# Editing a minibinder against an archaeal DNA-binding protein

The target was a DNA-binding protein from Archaea: MAPEDEGGEEAQDPRQRLYQQRMQQLQMEMKKKELLRRMLSDPAYERMMNVRLSNPELYEKVVQSLAYVAQSGKRMDKISDGQLYSLLGKMTEKRETSIEFRRK

The starting minibinder: HEEEGENGFYRFLFKIPENAHIMTIVLMIALGLVDEEELEQIEIILRENEDVSPEDLRYVLRAIDPNDPRARRFREFVERLLEERERRRRRQ

The two are predicted to dock like this:
């Protein structure tokens, strides 16, 4: 039994660590997609896959919030593409922020 | 006999992490999943949570169906709270 000076993380095989990280990422992806398939109509699901590519930050926020909506216990129909499109528009703004007036 | 079902929505709202709190409320309102009593519970949460920003309140306003007369009071509440929070932020 050899004592270790600093031991921190004994080296697990670097390949094993990378493999575990990849598996965790895959598992998270599968859970997100399963949630989206459960809550969204087919066209709405396709729209979210496009959002995942074009605006991954928004994708993650919407997925997280839908997970909590599912936990609310509320009965709901699948979200239609029109509903999703409207929600995404409300959550993103293309605005001219320099137009805000000041109060003084 | 009052079981916990009476406050189930309120408890659910308190379990949501703060970083997802507003977006989840926004989605539930926009999807029509909250009734008038639940909107009153949301008002309490928005007022008591000092970390709710003016940007968050603008998201809430956008979620409200402008044609739903039952949400009129809630909209007026959020507009007023937004003004108060914007005023506080501009103090510096």
């Amino acid at each position: 039994m050899a004592p270790e000076d600093e031991g921190g993380e004994e080296a697990q095989d670097p390949r094993q660590r990378l493999y575990q990280q990849r598996m965790q990422q895959l598992q998270m992806e599968m859970k997100k997609k399963e949630l989206l398939r459960r809550m969204l109509s087919d066209p709405a699901y396709e729209r979210m896959m496009n959002v995942r590519l074009s605006n991954p930050e928004l994708y993650e926020k919407v997925v997280q919030s839908l997970a909590y909506v599912a936990q609310s216990g509320k009965r709901m129909d699948k979200i239609s593409d029109g509903q999703l499109y409207s929600l995404l528009g409300k959550m993103t703004e293309k605005r001219e922020t320099s137009i805000e007036f000041r109060r003084k | 006999h009052e079981e916990e079902g009476e406050n189930g929505f309120y408890r659910f709202l308190f379990k949501i992490p703060e970083n997802a709190h507003i977006m989840t409320i926004v989605l539930m309102i926009a999807l029509g999943l909250v009734d008038e009593e639940e909107l009153e519970q949301i008002e309490i949460i928005l007022r008591e949570n000092e970390d709710v920003s003016p940007e968050d309140l603008r998201y809430v306003l956008r979620a409200i169906d402008p044609n739903d007369p039952r949400a009129r009071r809630f909209r007026e509440f959020v507009e007023r709270l937004l003004e108060e929070r914007e005023r506080r932020r501009r103090r510096q």

Every structure and binding outcome here was predicted by computation, and none was measured.

Round 1. Carrying alanine in place of Phe12 and methionine in place of Leu33, the binder was predicted to bind far worse than its parent (the best design so far, here the starting one). In the parent, Phe12 in helix 1 lay against the target's Tyr68, Gln71 and Ser72. The binder's loop residue Leu33 touched target Lys74 and Met76, with a backbone hydrogen bond to that lysine. The variant could not be placed reliably, and neither edit could be singled out.

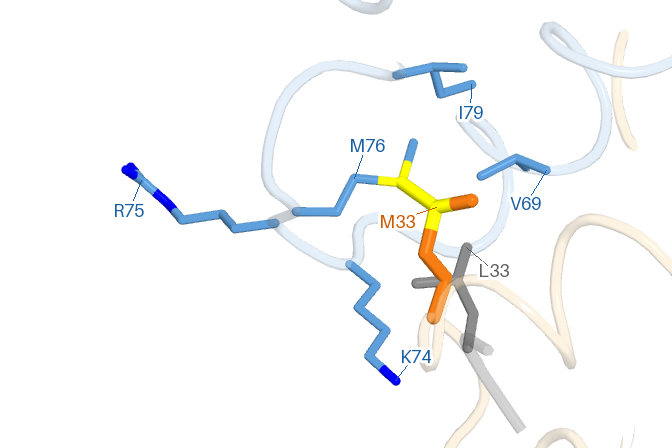
Methionine in place of Leu33 near target Lys74 and Met76, with the old side chain gray, the new one orange and target residues blue. In every panel, a dashed line is a polar contact in that particular model; only those that persist from model to model count as bonds in the text.

Round 2. Proline in place of Glu2 and aspartate in place of Met23 were evaluated together, and the prediction was favorable. Binder position 2, in a loop, made no lasting contact either way. In helix 2, Met23 had touched the target's Ser65 and Met91, and aspartate kept only Met91. Binder Leu27 lost that methionine, but target Lys94 gained a salt bridge to binder Asp56 and packing from binder Tyr59, which may explain the improvement. Both edits were carried forward.

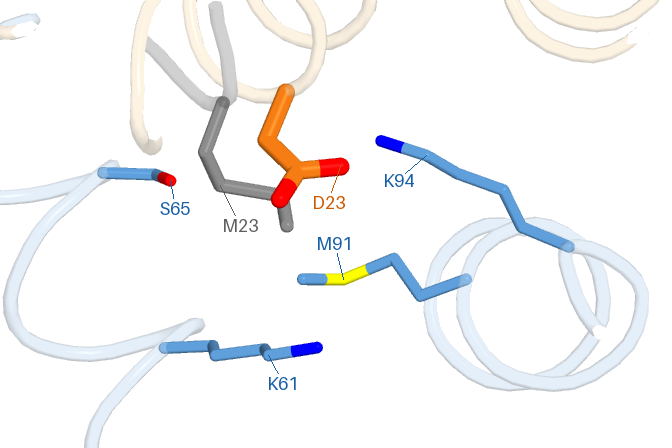
Aspartate in place of Met23, with target Lys61, Ser65, Met91 and Lys94.

Round 3. Against the parent, asparagine in place of Ala20 likely lost on binding. The alanine, in helix 2, had rested on the target's Gln64 and Tyr68. Asparagine kept only Tyr68, and binder Tyr59 parted from target Lys94. A short polar amide may be a poor match for this packing site. The edit was dropped.

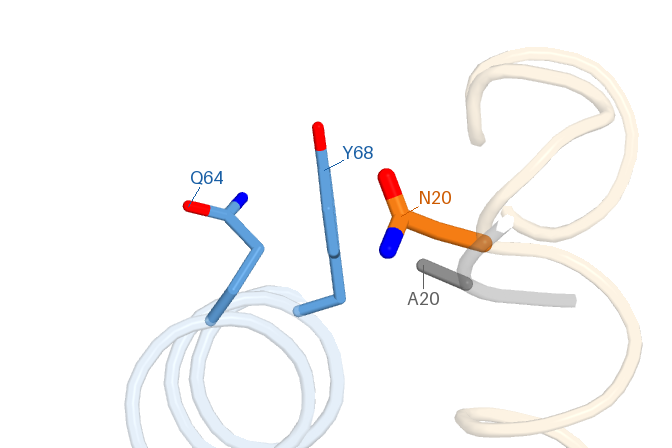
Asparagine in place of Ala20, beside target Gln64 and Tyr68.

Round 4. The variant with methionine in place of Pro17 and tryptophan in place of Arg62 was modelled as engaging the target far less strongly than the parent. The loop proline had touched target Tyr68, whereas methionine found no stable partner. In helix 4, tryptophan kept arginine's contact with target Lys90 and added Ser86 and Leu87, but could not replace its salt bridge to Glu93. The binder's His21 and Asp23 gained contacts while its Ala20 and Tyr59 lost some, apparently a poor trade.

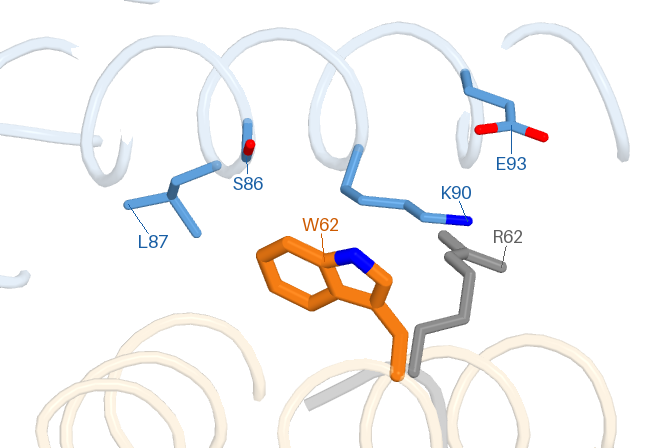
Tryptophan in place of Arg62, with target Ser86, Leu87, Lys90 and Glu93.

Round 5. Modelling phenylalanine in place of Ile16 suggested much poorer binding. The loop isoleucine had leaned on target Tyr68, but the new ring made no consistent contact. The binder shifted, its Pro17 and Ala20 also leaving Tyr68 and its Leu27 leaving target Val69. Both side chains are hydrophobic, so the ring's size or shape was probably the difficulty.

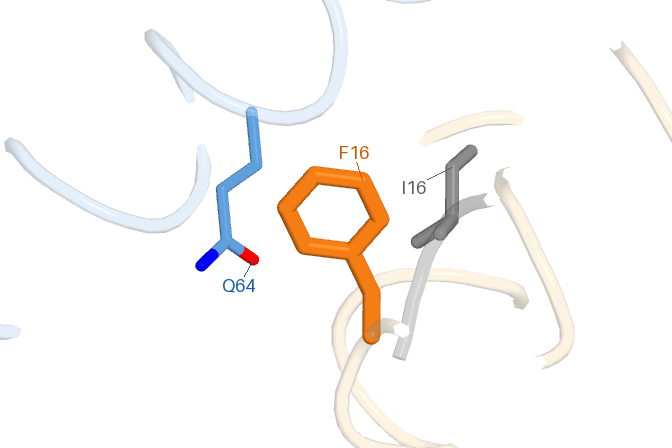
Phenylalanine in place of Ile16 near target Gln64, with the old binder laid onto the new pose.

Round 6. With tyrosine in place of Ala20 and valine in place of Thr24, both in helix 2, the binder improved on the parent in predicted binding. Tyrosine offered a broader surface to the target's Gln64 and Tyr68. Valine, which has a methyl where threonine has a hydroxyl, settled against Tyr68, a residue threonine had only grazed. Binder Asp23 traded target Met91 for a salt bridge to Lys61, while binder Leu27 and Asp56 lost target Leu66 and Lys94, respectively. Better cover of Tyr68 plausibly helped, though the credit could not be divided. Both edits were kept.

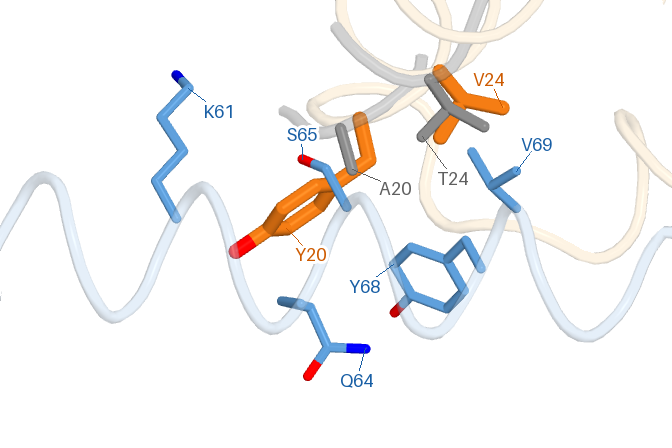
Tyrosine and valine in place of Ala20 and Thr24, with target Lys61, Gln64, Ser65, Tyr68 and Val69.

Round 7. Arginine in place of Glu38 and alanine in place of Arg62 were assessed as a pair, and the computed verdict was strongly unfavorable. Glu38, in helix 3, had formed a salt bridge with target Lys74. Arg62 had formed another with target Glu93 and hydrogen-bonded to the backbone of target Lys90. No dependable complex emerged, perhaps because both charge pairs were removed and a positive side chain now faced a lysine.

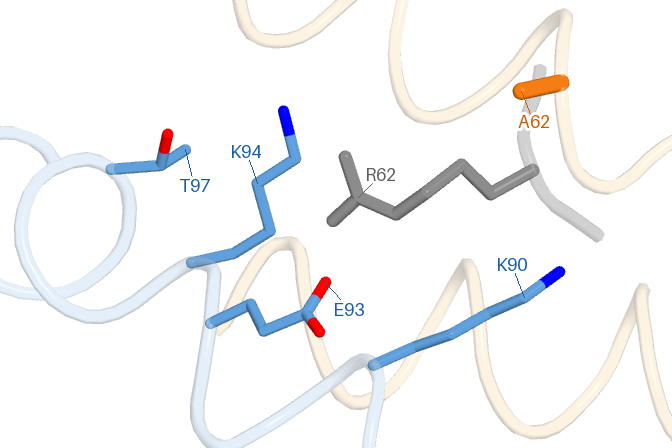
Alanine in place of Arg62, with target Lys90, Glu93, Lys94 and Thr97.

Round 8. Compared with the parent, tyrosine in place of Ile16 plus proline in place of Asp23 was predicted to lose heavily. The parent's Ile16 touched target Tyr68, and its Asp23 paired with target Lys61 and Lys94. The variant's placement was uncertain. Proline removes the charge and tends to disrupt helices, and an aromatic ring at position 16 had already fared badly, so either could have contributed.

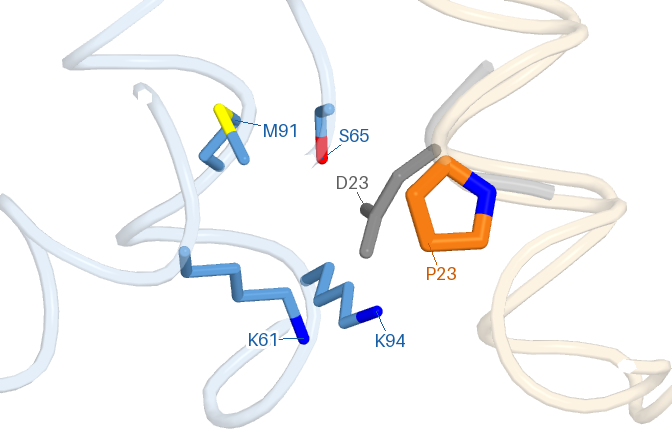
Proline in place of Asp23 near target Lys61 and Lys94, with the variant laid onto the parent's pose.

Round 9. The variant with aspartate in place of Glu38 and leucine in place of Tyr59 was expected to hold the target far more weakly than the parent did. Aspartate preserved the salt bridge to target Lys74. In helix 4, however, Tyr59 had spanned the target's Lys90, Met91 and Lys94, while leucine merely brushed Glu93. The binder moved, and its Leu33 and Arg62 lost their hydrogen bonds. The missing ring is a plausible cause, but the shorter acid may also have mattered.

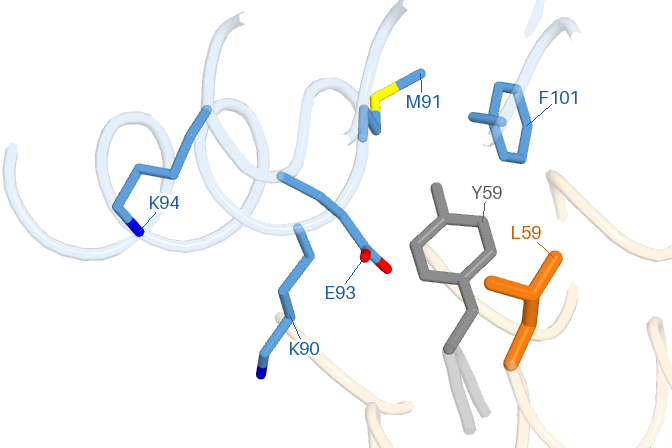
Leucine in place of Tyr59, with target Lys90, Met91, Glu93 and Lys94.

Round 10. The prediction for aspartate in place of Leu33 and glutamine in place of Arg62 pointed to much poorer binding. It gave no trustworthy arrangement to inspect. Aspartate would put a charge where leucine had nestled against target Met76 and Lys74, and neutral glutamine could not keep arginine's salt bridge to target Glu93.

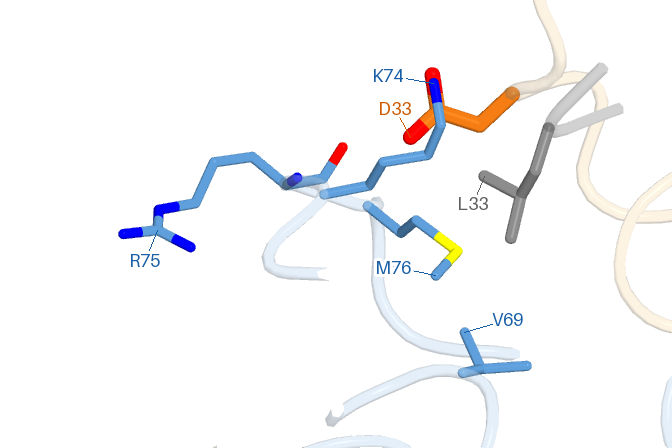
Aspartate in place of Leu33, with target Val69, Lys74, Arg75 and Met76.

Round 11. Carrying leucine in place of Phe12 and phenylalanine in place of Tyr59, the binder was severely impaired in predicted binding relative to the parent. Both edits look conservative, yet no convincing complex formed. One removed the ring lying on target Tyr68, Gln71 and Ser72, and the other took the hydroxyl from the ring on target Lys90, Met91 and Lys94. The contacts did not reveal which mattered more.

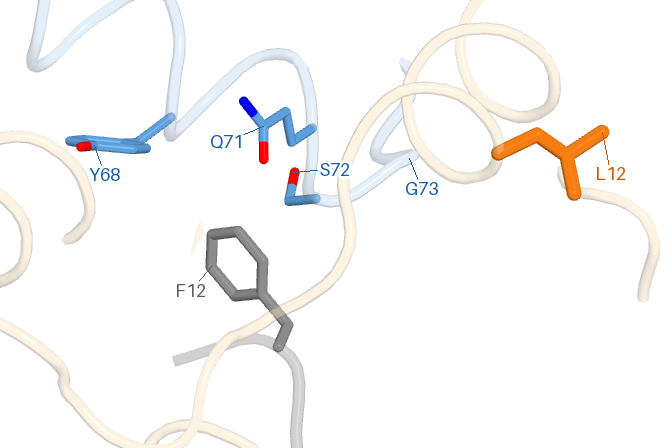
Leucine in place of Phe12 near target Tyr68, Gln71 and Ser72, with the variant laid onto the parent's pose.

Round 12. Methionine in place of Phe12 and lysine in place of Ile16 were evaluated, and the prediction was unfavorable. Both flexible side chains still reached target Tyr68, but methionine gave up Gln71 and Ser72. The binder's Phe9 picked up all three of those target residues, while its Pro17 lost Tyr68. Phe9 may have partly stood in for the missing ring, but the parent stayed.

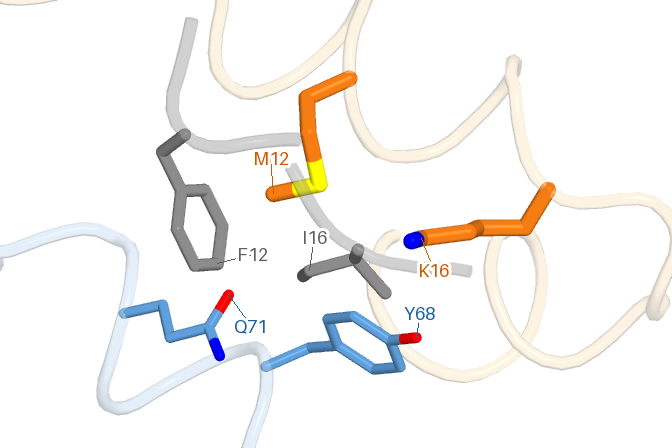
Methionine and lysine in place of Phe12 and Ile16 near target Tyr68 and Gln71, with the old binder laid onto the new pose.

Round 13. Against the parent, alanine in place of Phe12 with isoleucine in place of Leu33 likely lost by a wide margin. The binder found no reliable position. Alanine is probably too small to cover target Tyr68, Gln71 and Ser72, and isoleucine, branching nearer the backbone, may fit differently against target Lys74 and Met76.

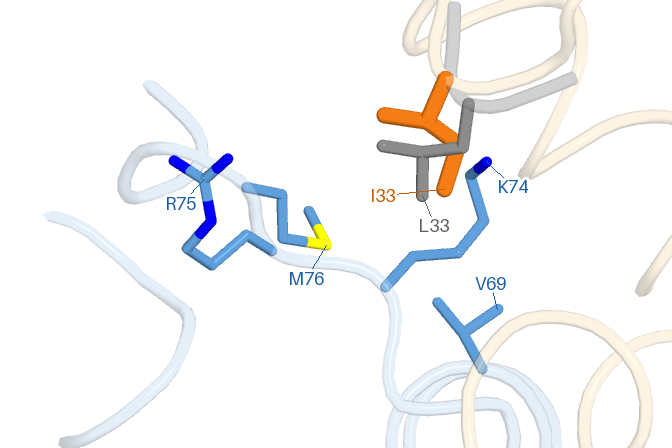
Isoleucine in place of Leu33, with target Val69, Lys74, Arg75 and Met76.

Round 14. The variant with glutamine in place of Phe12 and aspartate in place of Tyr59 was computed to engage the target far less strongly than the parent. Its docking remained unresolved. Polar groups had replaced the rings that covered target Tyr68 and Met91, which presumably weakened two separate packing sites at once.

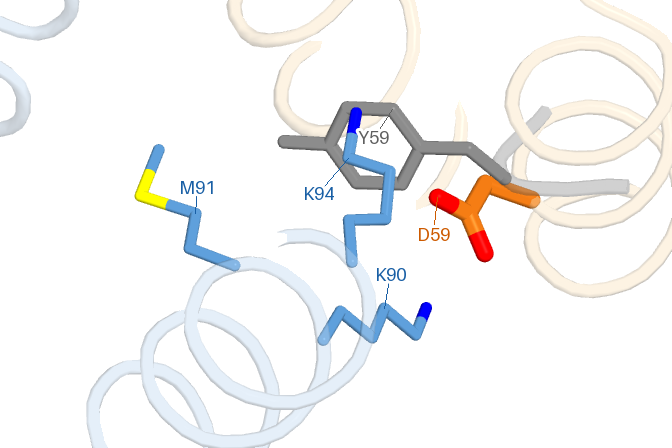
Aspartate in place of Tyr59, with target Lys90, Met91 and Lys94.

Round 15. Modelling isoleucine in place of Leu27 suggested better binding than the parent's. This helix 2 position kept the target's hydrophobic Val69 and Leu87 and let go of its polar Ser65, while binder Leu31 gained target Gln83. The two side chains are isomers, so the benefit probably came from a shape better suited to the patch. The variant became the parent.

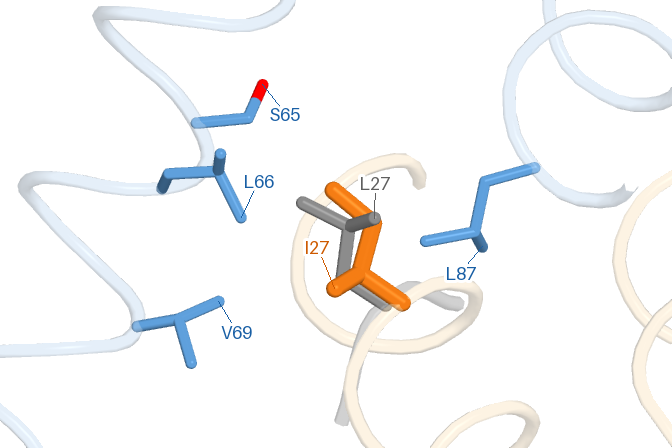
Isoleucine in place of Leu27, with target Ser65, Leu66, Val69 and Leu87.

Round 16. With phenylalanine in place of Leu33, the binder fell far below the parent in predicted binding. The backbone hydrogen bond to target Lys74 survived, as did contact with target Met76, but the side chain now lay against target Val69 instead of Lys74. The ring may fit this site poorly, although such a modest change in contacts did not fully explain so large a loss.

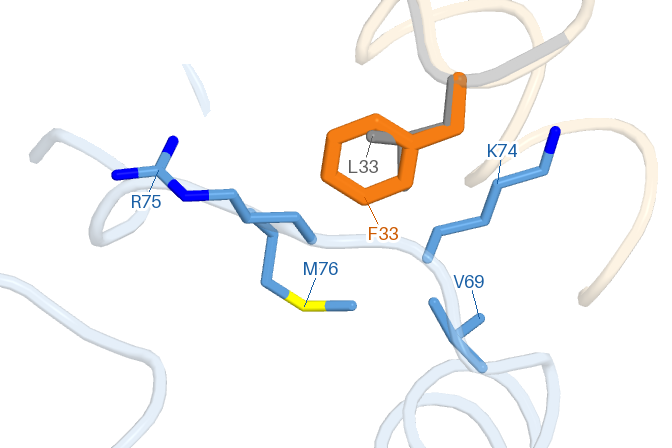
Phenylalanine in place of Leu33, with target Val69, Lys74, Arg75 and Met76.

Round 17. Leucine in place of Glu86 was assessed, and the predicted effect on binding was roughly neutral. Neither side chain at this helix 5 position held a persistent contact with the target, so there was probably little to gain or lose. The edit was not kept.

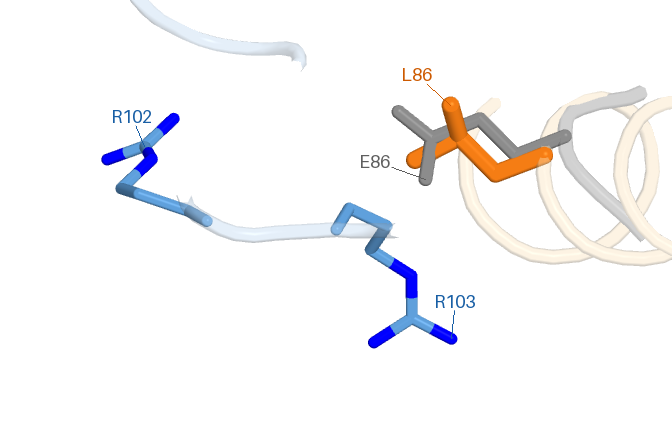
Leucine in place of Glu86, with target Arg102 and Arg103.

Round 18. Against the parent, leucine in place of Glu55 with threonine in place of Arg62 came close to a tie in predicted binding. Threonine still touched target Lys90 but lost the hydrogen bond to its backbone and the salt bridge to target Glu93. Also in helix 4, leucine reached the target's Thr97, Ser98 and Phe101, where glutamate had had no regular partner. The new packing may have offset the lost polar bonds. The parent was retained.

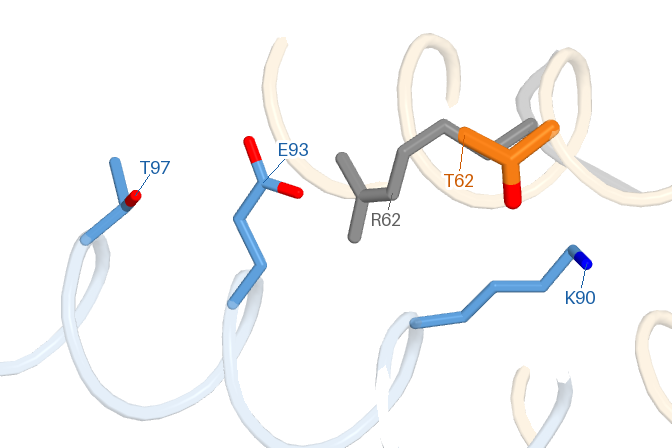
Threonine in place of Arg62, with target Lys90, Glu93 and Thr97.

The best design came from round 15 and carried Pro2, Tyr20, Asp23, Val24 and Ile27. It was predicted to bind far better than the start, with a confidently modelled interface.

Its sequence: HPEEGENGFYRFLFKIPENYHIDVIVIMIALGLVDEEELEQIEIILRENEDVSPEDLRYVLRAIDPNDPRARRFREFVERLLEERERRRRRQ

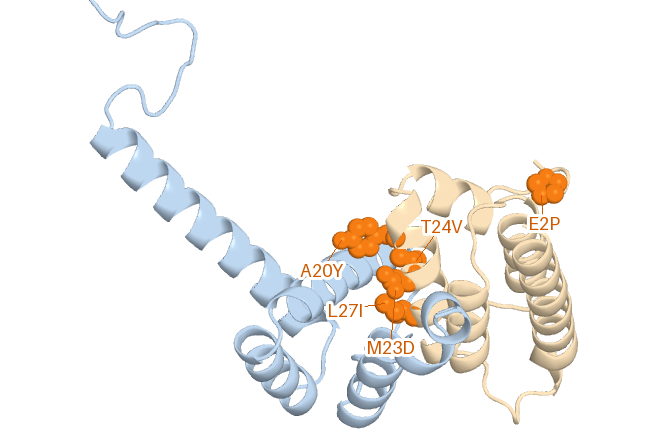
The final complex, with the target pale blue, the binder pale orange and side chains that differ from the start as orange spheres.

The predictions favored a binder that surrounded target Tyr68 with rings and nonpolar side chains: Phe12, Ile16, Pro17, Tyr20 and Val24. Beside these, the binder's hydrophobic Ile27, Met28, Leu31 and Leu33 covered target Val69, Met76, Ile79 and Leu87, and its Tyr59 lay on target Lys90 and Met91. Complementary charges completed the interface, with binder Asp23, Glu38 and Arg62 meeting target Lys61, Lys74 and Glu93, respectively.

The clearest things to avoid came from single edits to the binder: phenylalanine at 16 or 33, and asparagine at 20. Every variant that replaced Phe12, Glu38 or Tyr59 also lost ground, though always with a second edit present, and Arg62 was replaced without evident cost only alongside Leu55. Overall, the predictions favored keeping the binder's rings at 12 and 59, its aliphatic side chains at 16 and 33 and its charge pairs, while refining the fit of helix 2.